# A nanobody against a stress-response A/B barrel protein

The surface this nanobody covers is a helical stretch, a short loop and the adjoining strand of a stress-response A/B barrel domain-containing protein from Flammeovirgaceae. Every structure and every effect on binding described here comes from computation rather than measurement.

The target: MINHTVLFKLKEETTATQKQELIDALQALGGKIDELKEIQVKENFSDRSKGFDVVLYSIFDSKADLESYQVHPAHVKVVGENVKPILADILVADIEY

The starting nanobody: DVQLVESGGGLVQPGGSLRLSCAASGRTSSLAEMGWFRQAPGKEREFIGAIYLSDGLIYYALSEYGRFTISRDNSKNTLYLQMNSLRPEDTAVYYCAADRSPNAFLARDYGYWGQGTLVTVSS

In silico complex, binder last:
């Protein structure tokens, strides 16, 4: 099993609407990509977030399934339309269990 | 092994249009995406839009509101940025970028860059 966790830091000028659209678009990938077994996209409420305000949690059966997800047309479209335009920084944790 | 050369920048009046070109050469068959960024003075590079080369999917930064259009030629070695309804805040150096992976999220993730072409929007 693979846990793919992503922390997003958004640009200072990002609106609440843009943030919600990012969350909704990423969450919707769960219905579009078979390899994506679980996904949750939530706002980070920690006072130790260091500005990483949005968290994506996801589960895959294998590293190969994670790779298939990353090149999937639906994922590429969301990254280009909703993530890249407002992203200031990103941290990714990929763990196998 | 991949070279990107931008052209078409210059001075244009507010409300005007400009078309930028990016010629790619070298080992271009391994590229997964090509795209446009811009950098205004004192700011970080800002994503504009890109094309995924395997299927031709084009995507844009939401902030552009339909003023900019990406296209490519039949050979797929030249990427274009058509910019319409230009405003003084569009003044920046415009960069072509490319990467072998569709997982490039930030400017620092892109492996190939052109030299940039300056666009100045001023009356």
């Amino acid at each position: 099993m693979i846990n793919h966790t992503v922390l997003f830091k958004l640009k200072e000028e990002t609106t609440a609407t843009q943030k919600q659209e990012l969350i909704d678009a990423l969450q919707a990938l769960g219905g579009k990509i078979d390899e994506l077994k679980e996904i949750q996209v939530k706002e980070n409420f920690s006072d130790r977030s260091k500005g990483f305000d949005v968290v994506l949690y996801s589960i895959f059966d294998s590293k190969a399934d994670l790779e298939s997800y990353q090149v999937h047309p639906a994922h590429v479209k969301v990254v280009g339309e909703n993530v890249k335009p407002i992203l200031a920084d990103i941290l990714v944790a990929d763990i196998e269990y | 092994d991949v070279q990107l050369v931008e052209s078409g920048g210059g001075l244009v009046q507010p409300g005007g249009s400009l078309r930028l070109s990016c010629a790619a050469s070298g080992r271009t068959s391994s590229l997964a995406e090509m795209g446009w960024f811009r950098q205004a003075p004192g700011k970080e590079r800002e994503f504009i839009g890109a094309i995924y080369l395997s299927d031709g999917l084009i995507y844009y930064a939401l902030s552009e509101y339909g003023r900019f259009t990406i296209s490519r030629d039949n050979s797929k070695n030249t990427l274009y940025l058509q910019m319409n309804s230009l405003r003084p805040e569009d003044t920046a150096v415009y960069y072509c970028a490319a990467d072998r992976s569709p997982n490039a999220f930030l400017a620092r993730d892109y492996g190939y860059w052109g030299q940039g072409t300056l666009v100045t929007v001023s009356s």

Numbering runs sequentially along each chain and follows no antibody scheme. The helical part of the target site spans Gln70 to Lys84, and the strand carries Ala88 to Ile90. All swaps are in the nanobody, each made on the running best, which is initially the starting design.

## CDR3 between helix and strand

Asn103 rests against the target's Gln70, so what does Asn103Thr do? Predicted binding is about the same, and the swap is not kept. Threonine also lies against Gln70, which suggests that the contact does not need asparagine's amide.

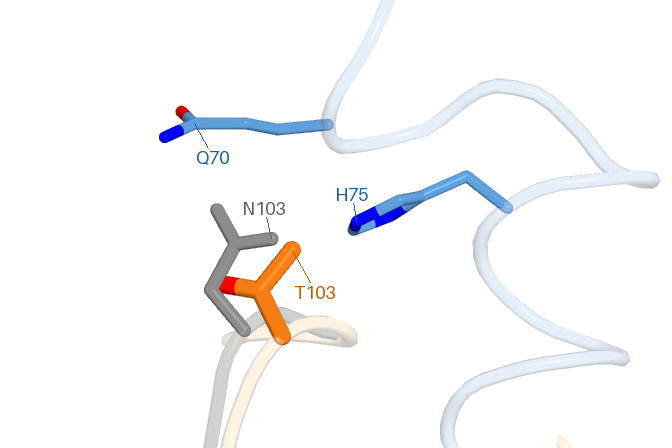
Asn103Thr beside target Gln70 and His75, with the old side chain in gray, the new one in orange and target residues in blue. Here and below, any dashes link polar atoms that lie close in one sampled model; the discussion ignores those that don't recur across predictions.

Leu106 lies along the target's Leu87, Ala88 and Asp89. How does Leu106Trp fare? This variant is predicted to bind far worse and is dropped. It cannot be placed reliably on the target, perhaps because the rigid indole is too bulky to lie along the strand.

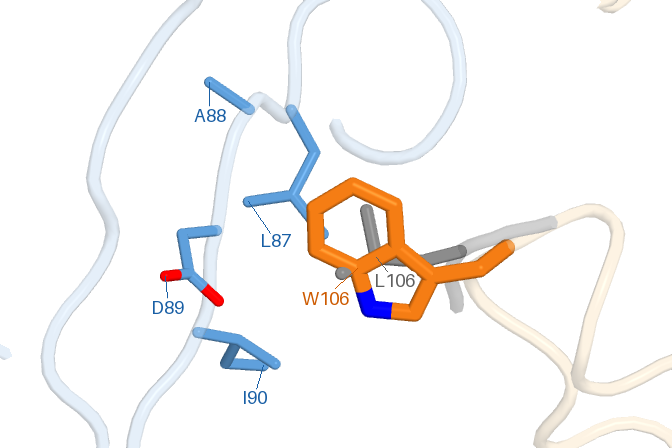
Leu106Trp with target Leu87, Ala88, Asp89 and Ile90.

Phe105 nestles among the target's Val79, Val83, Leu87 and Ile90. What if Phe105Leu comes with Asn103Leu, at the Gln70 contact? The pair makes little difference in silico and is set aside. Leu103 still meets Gln70, while Leu105 touches target Lys84 and Leu87. The nanobody's Tyr52 gains a hydrogen bond to the backbone of target Val76, but its Leu57 and Pro102 lose their contacts. Gains and losses may be cancelling.

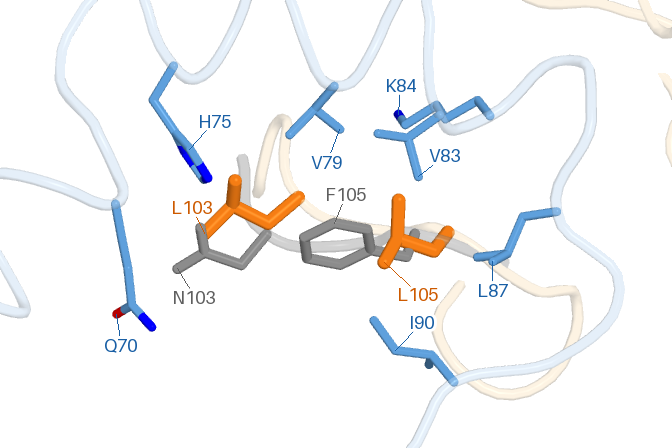
Phe105Leu and Asn103Leu among target Gln70, Val79, Val83, Lys84, Leu87 and Ile90.

Arg108 forms a salt bridge with the target's Asp89. What follows from Arg108Phe together with Asn103His, next to target Gln70? The result is a far poorer predicted binder, which is discarded. No dependable binding arrangement emerges. Losing the charge pair is a plausible cause, though the histidine may contribute.

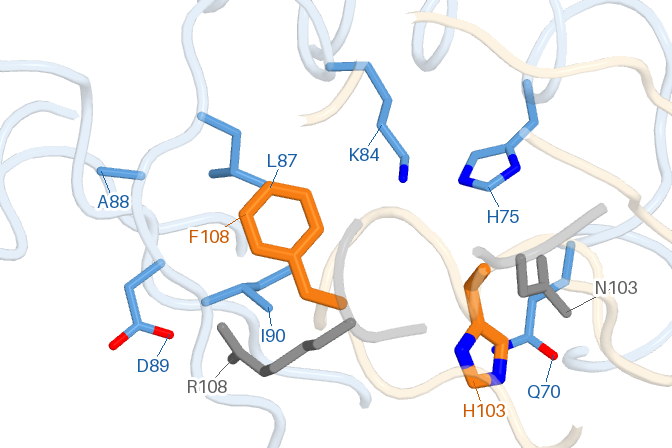
Asn103His and Arg108Phe with target residues including Gln70, His75 and Asp89.

And if Asn103His, at Gln70, is paired with Leu106Tyr, along the target's Leu87 to Asp89? This variant underperforms badly in silico and is left behind. Its position on the target is uncertain. A ring at 106 may crowd the strand, as suspected for tryptophan, but the two swaps cannot be separated.

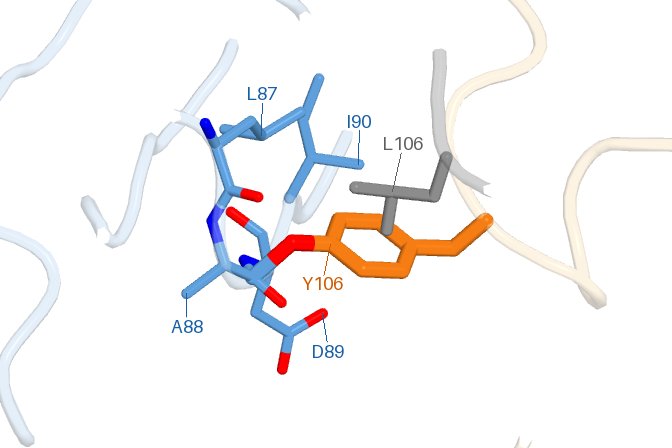
Leu106Tyr beside target Leu87 through Ile90.

What about Phe105Tyr with Leu106Arg, changing both the ring in the target's hydrophobic patch and its neighbour on the strand? The variant is predicted to bind worse, so neither swap stays. There are no trustworthy contacts to read. Both swaps bring polar groups to places held by nonpolar ones, and either could be costly.

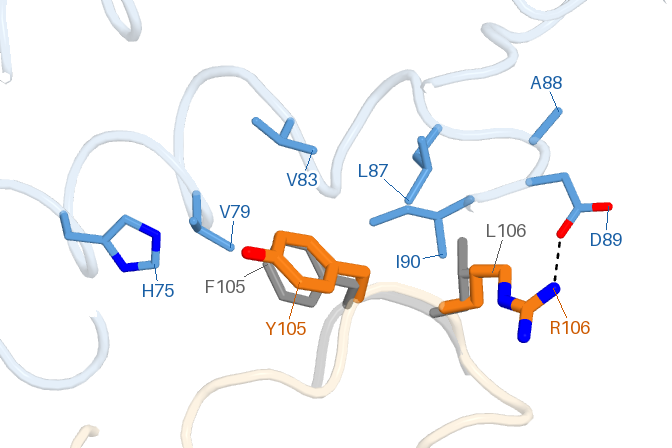
Phe105Tyr and Leu106Arg with target Val79, Val83 and Leu87 through Ile90.

## CDR2 along the helix

Leu57 leans on the target's Lys77. Does shortening it with Leu57Val matter? Predicted binding hardly moves, and leucine stays. Valine makes no lasting contact with the target, so the Lys77 contact probably contributes little.

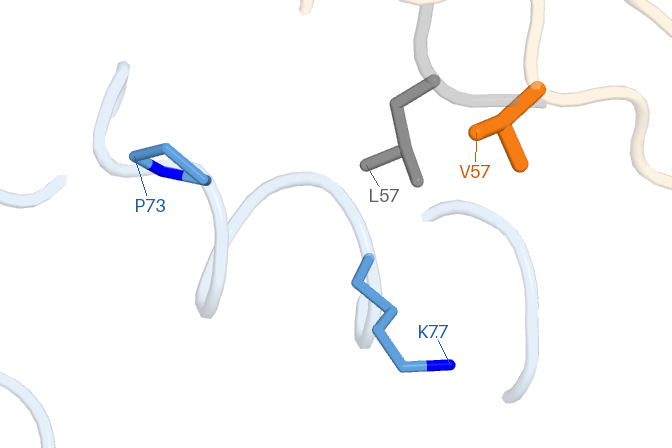
Leu57Val near target Pro73 and Lys77.

Tyr52 covers the target's Val76, so how does Tyr52Val compare? It performs about as well in silico and is not adopted. Valine only grazes Val76, and the nanobody's Leu57 comes away from target Lys77. The large ring appears dispensable in this design.

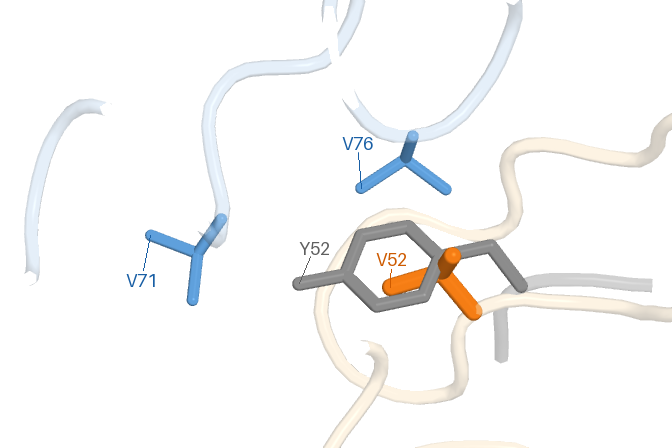
Tyr52Val near target Val71 and Val76.

## Across the CDR3 loop

Suppose Asn103His, at the target's Gln70, accompanies Arg108Tyr, at the salt bridge to target Asp89. What then? This is a poorer predicted binder, and the running best stands. The complex is too uncertain to interpret. Tyrosine can donate a hydrogen bond, which might explain a milder loss than with phenylalanine, but it supplies no positive charge.

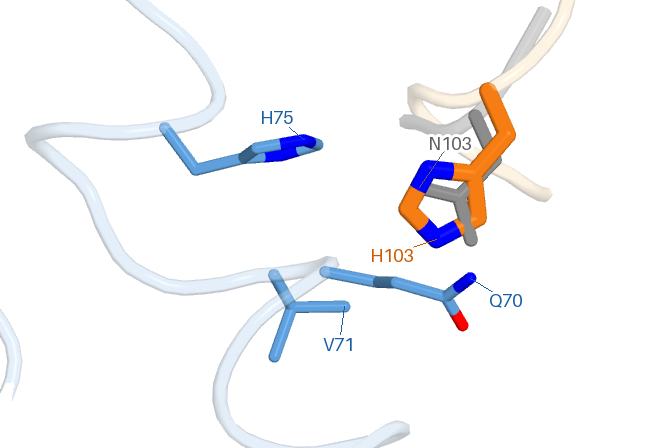
Asn103His with target Gln70, Val71 and His75.

Ala104 hydrogen-bonds through its backbone to the target's Lys84. What does Ala104Tyr bring? The variant underperforms in silico and is dropped. It has no well-defined placement. Although tyrosine offers the same backbone atoms, its bulk may push the loop out of reach of the lysine.

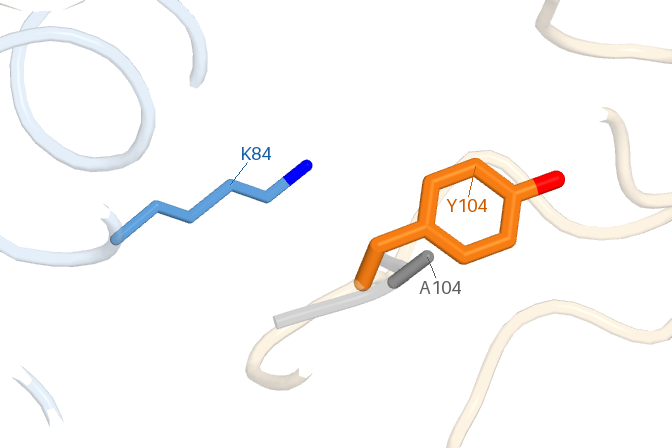
Ala104Tyr beside target Lys84.

What happens when Phe105Asp replaces the ring that sits among the target's Val79, Val83, Leu87 and Ile90? Predicted binding is far worse, so phenylalanine remains. No convincing complex forms in the model. Burying a carboxylate among hydrocarbon side chains is expensive, which likely explains the loss.

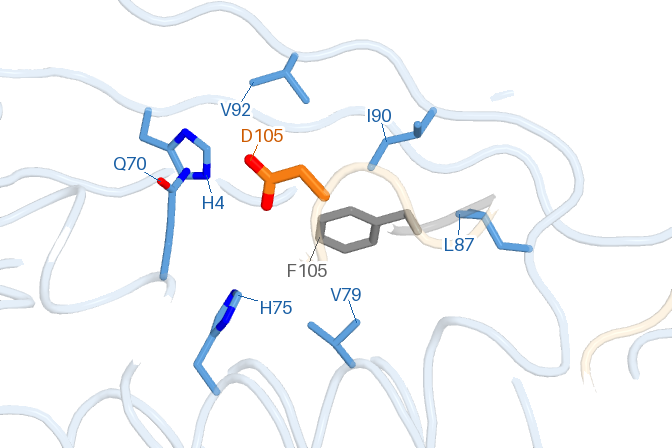
Phe105Asp laid onto the earlier design's pose, with target residues including Val79, Leu87 and Ile90.

Tyr110 makes a hydrogen bond to the target's Lys84. How does Tyr110Asp do there? It is a much poorer predicted binder and is not kept. Its contacts cannot be assigned reliably. An acid might seem a natural partner for lysine, but aspartate may be too short to reach, and the nanobody's Glu33 already pairs with that charge.

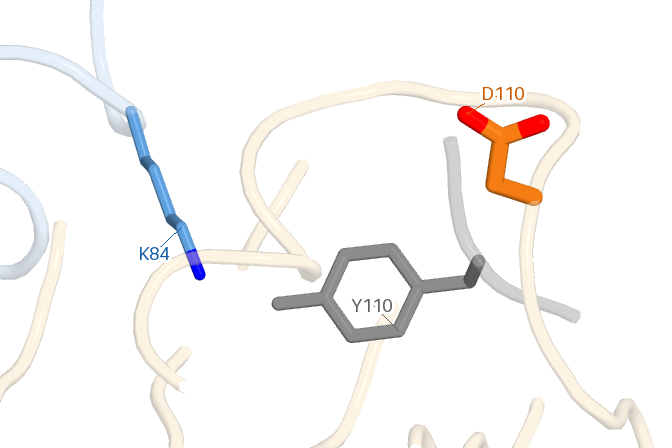
Tyr110Asp laid onto the earlier design's pose, with target Lys84.

Back where Leu106 meets the target's Leu87, Ala88 and Asp89, what does Leu106Met change? Very little in silico, and leucine is retained. Methionine keeps the same partners, suggesting that a flexible, uncharged chain fits where rings may not.

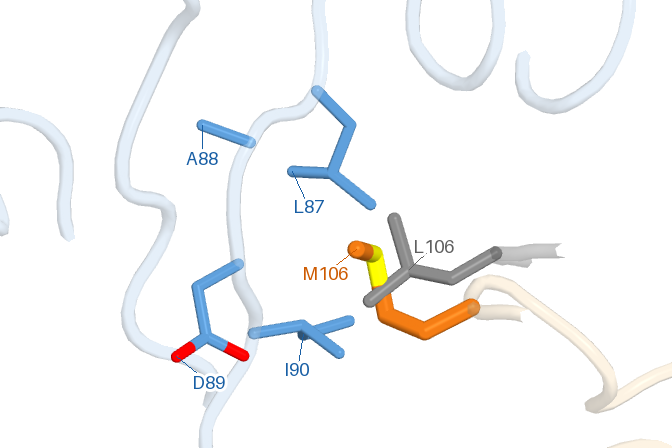
Leu106Met along target Leu87 through Ile90.

Pro102 touches the target's Val71. What comes of Pro102Gln? The variant is predicted to bind about equally well and goes no further. Glutamine contacts target Val76 instead, apparently an even trade.

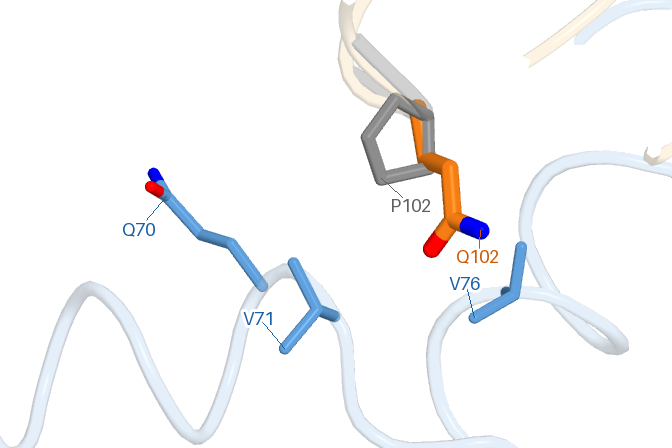
Pro102Gln with target Gln70, Val71 and Val76.

How does Arg108Trp, on its own, fare at the salt bridge to the target's Asp89? It underperforms in silico, leaving the starting design as the running best. The model finds no secure placement. With no second swap involved, this is clearer evidence that the position prefers arginine to a ring, probably for its charge.

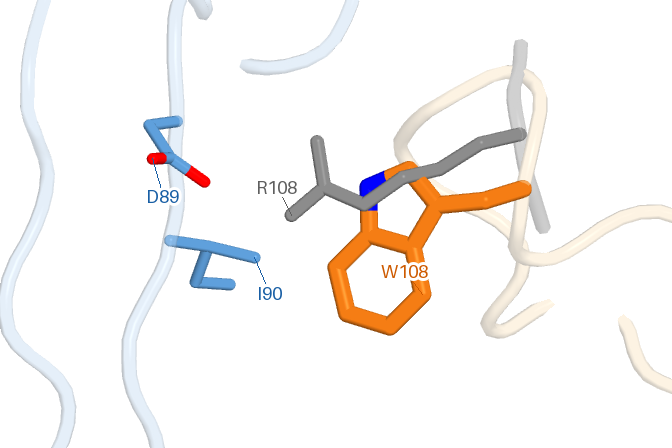
Arg108Trp beside target Asp89 and Ile90.

## CDR1 and the loops facing the helix

Met34, in CDR1, has no persistent contact with the target. What should we expect of Met34Val? The variant is predicted to bind better and becomes the running best. Val34 has no persistent contact either, but other nanobody residues shift: Phe47 reaches target Gly80, Tyr59 reaches target Val76, and Leu57 moves from target Lys77 to Pro73. Position 34 usually points into a nanobody's core, so the effect may be an indirect reseating of the binding surface.

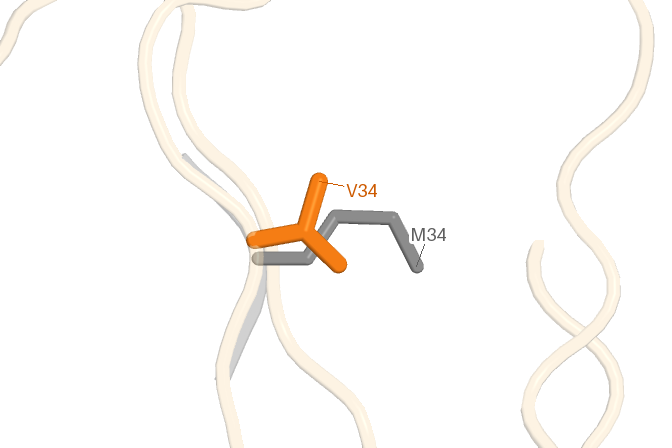
Met34Val, with no target residue close enough to be drawn.

With Val34 in place, Asp55 just brushes the target's Pro73, and Asn103 still rests on target Gln70. What do Asp55Thr and Asn103Leu do together? They outperform the running best by a wide margin in silico, and both are carried forward. Each new residue contacts the target much as the old one did. The nanobody's Pro102 gains target Val76, while its Tyr59 picks up target Glu81 and loses a hydrogen bond to target Lys84. These contacts do not explain so large a gain. Less polar side chains may be easier to bury, but neither swap is tested alone, and Asn103Leu gives no net gain in its earlier pairing with Phe105Leu.

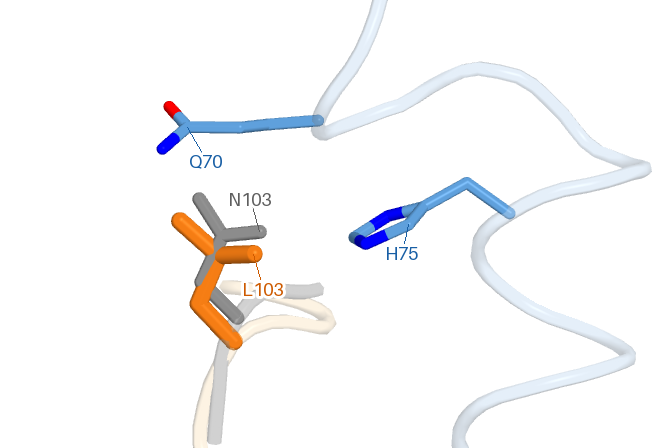
Asn103Leu beside target Gln70 and His75.

Pro102 now lies against the target's Val76. Where does Pro102Val lead? To a better predicted binder, and the swap is kept. Val102 touches both Val71 and Val76 of the target, while the nanobody's Tyr59 lets go of Glu81. A branched nonpolar side chain may bridge the two valines, which glutamine does not do in the starting background.

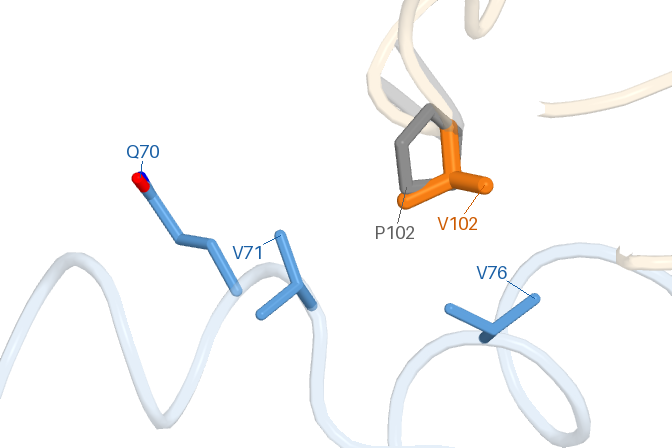
Pro102Val with target Gln70, Val71 and Val76.

## The whole interface

The best design overall carries Met34Val, Asp55Thr, Pro102Val and Asn103Leu. It is predicted to bind far better than the start, and its interface is modelled with confidence.

Its sequence: DVQLVESGGGLVQPGGSLRLSCAASGRTSSLAEVGWFRQAPGKEREFIGAIYLSTGLIYYALSEYGRFTISRDNSKNTLYLQMNSLRPEDTAVYYCAADRSVLAFLARDYGYWGQGTLVTVSS

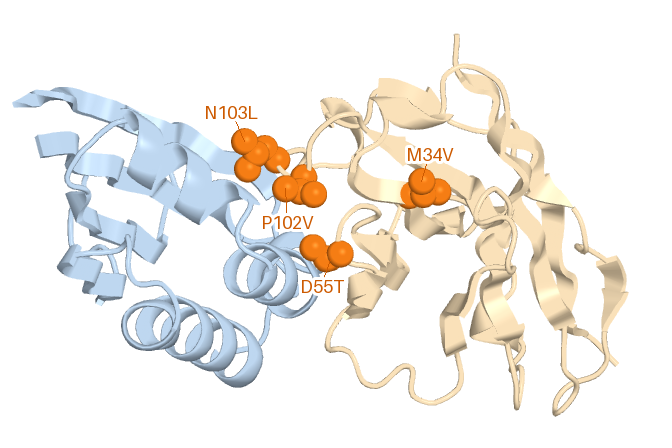
The final complex, with the target in pale blue, the nanobody in pale orange and the side chains that differ from the start as orange spheres.

So what does this target want from a binder? The predictions favor a hydrophobic side chain at 105, with phenylalanine reaching the target's Val79, Val83, Leu87 and Ile90. Along the strand, they favor leucine or methionine at 106 and arginine at 108, opposite target Asp89. The target's Lys84 is held by the nanobody's Glu33, Tyr110 and the backbone of a small Ala104. Toward the helix, the favored set is valine at 102 and Leu103 together with Thr55, supported by Val34, while positions 52 and 57 each tolerate the smaller valine.

The predictions argue against aspartate at 105 or 110, and against large aromatic rings at 104, 106 or 108. Histidine at 103, tyrosine at 105 and arginine at 106 appear only in pairs that underperform in silico, so their individual effects remain unknown.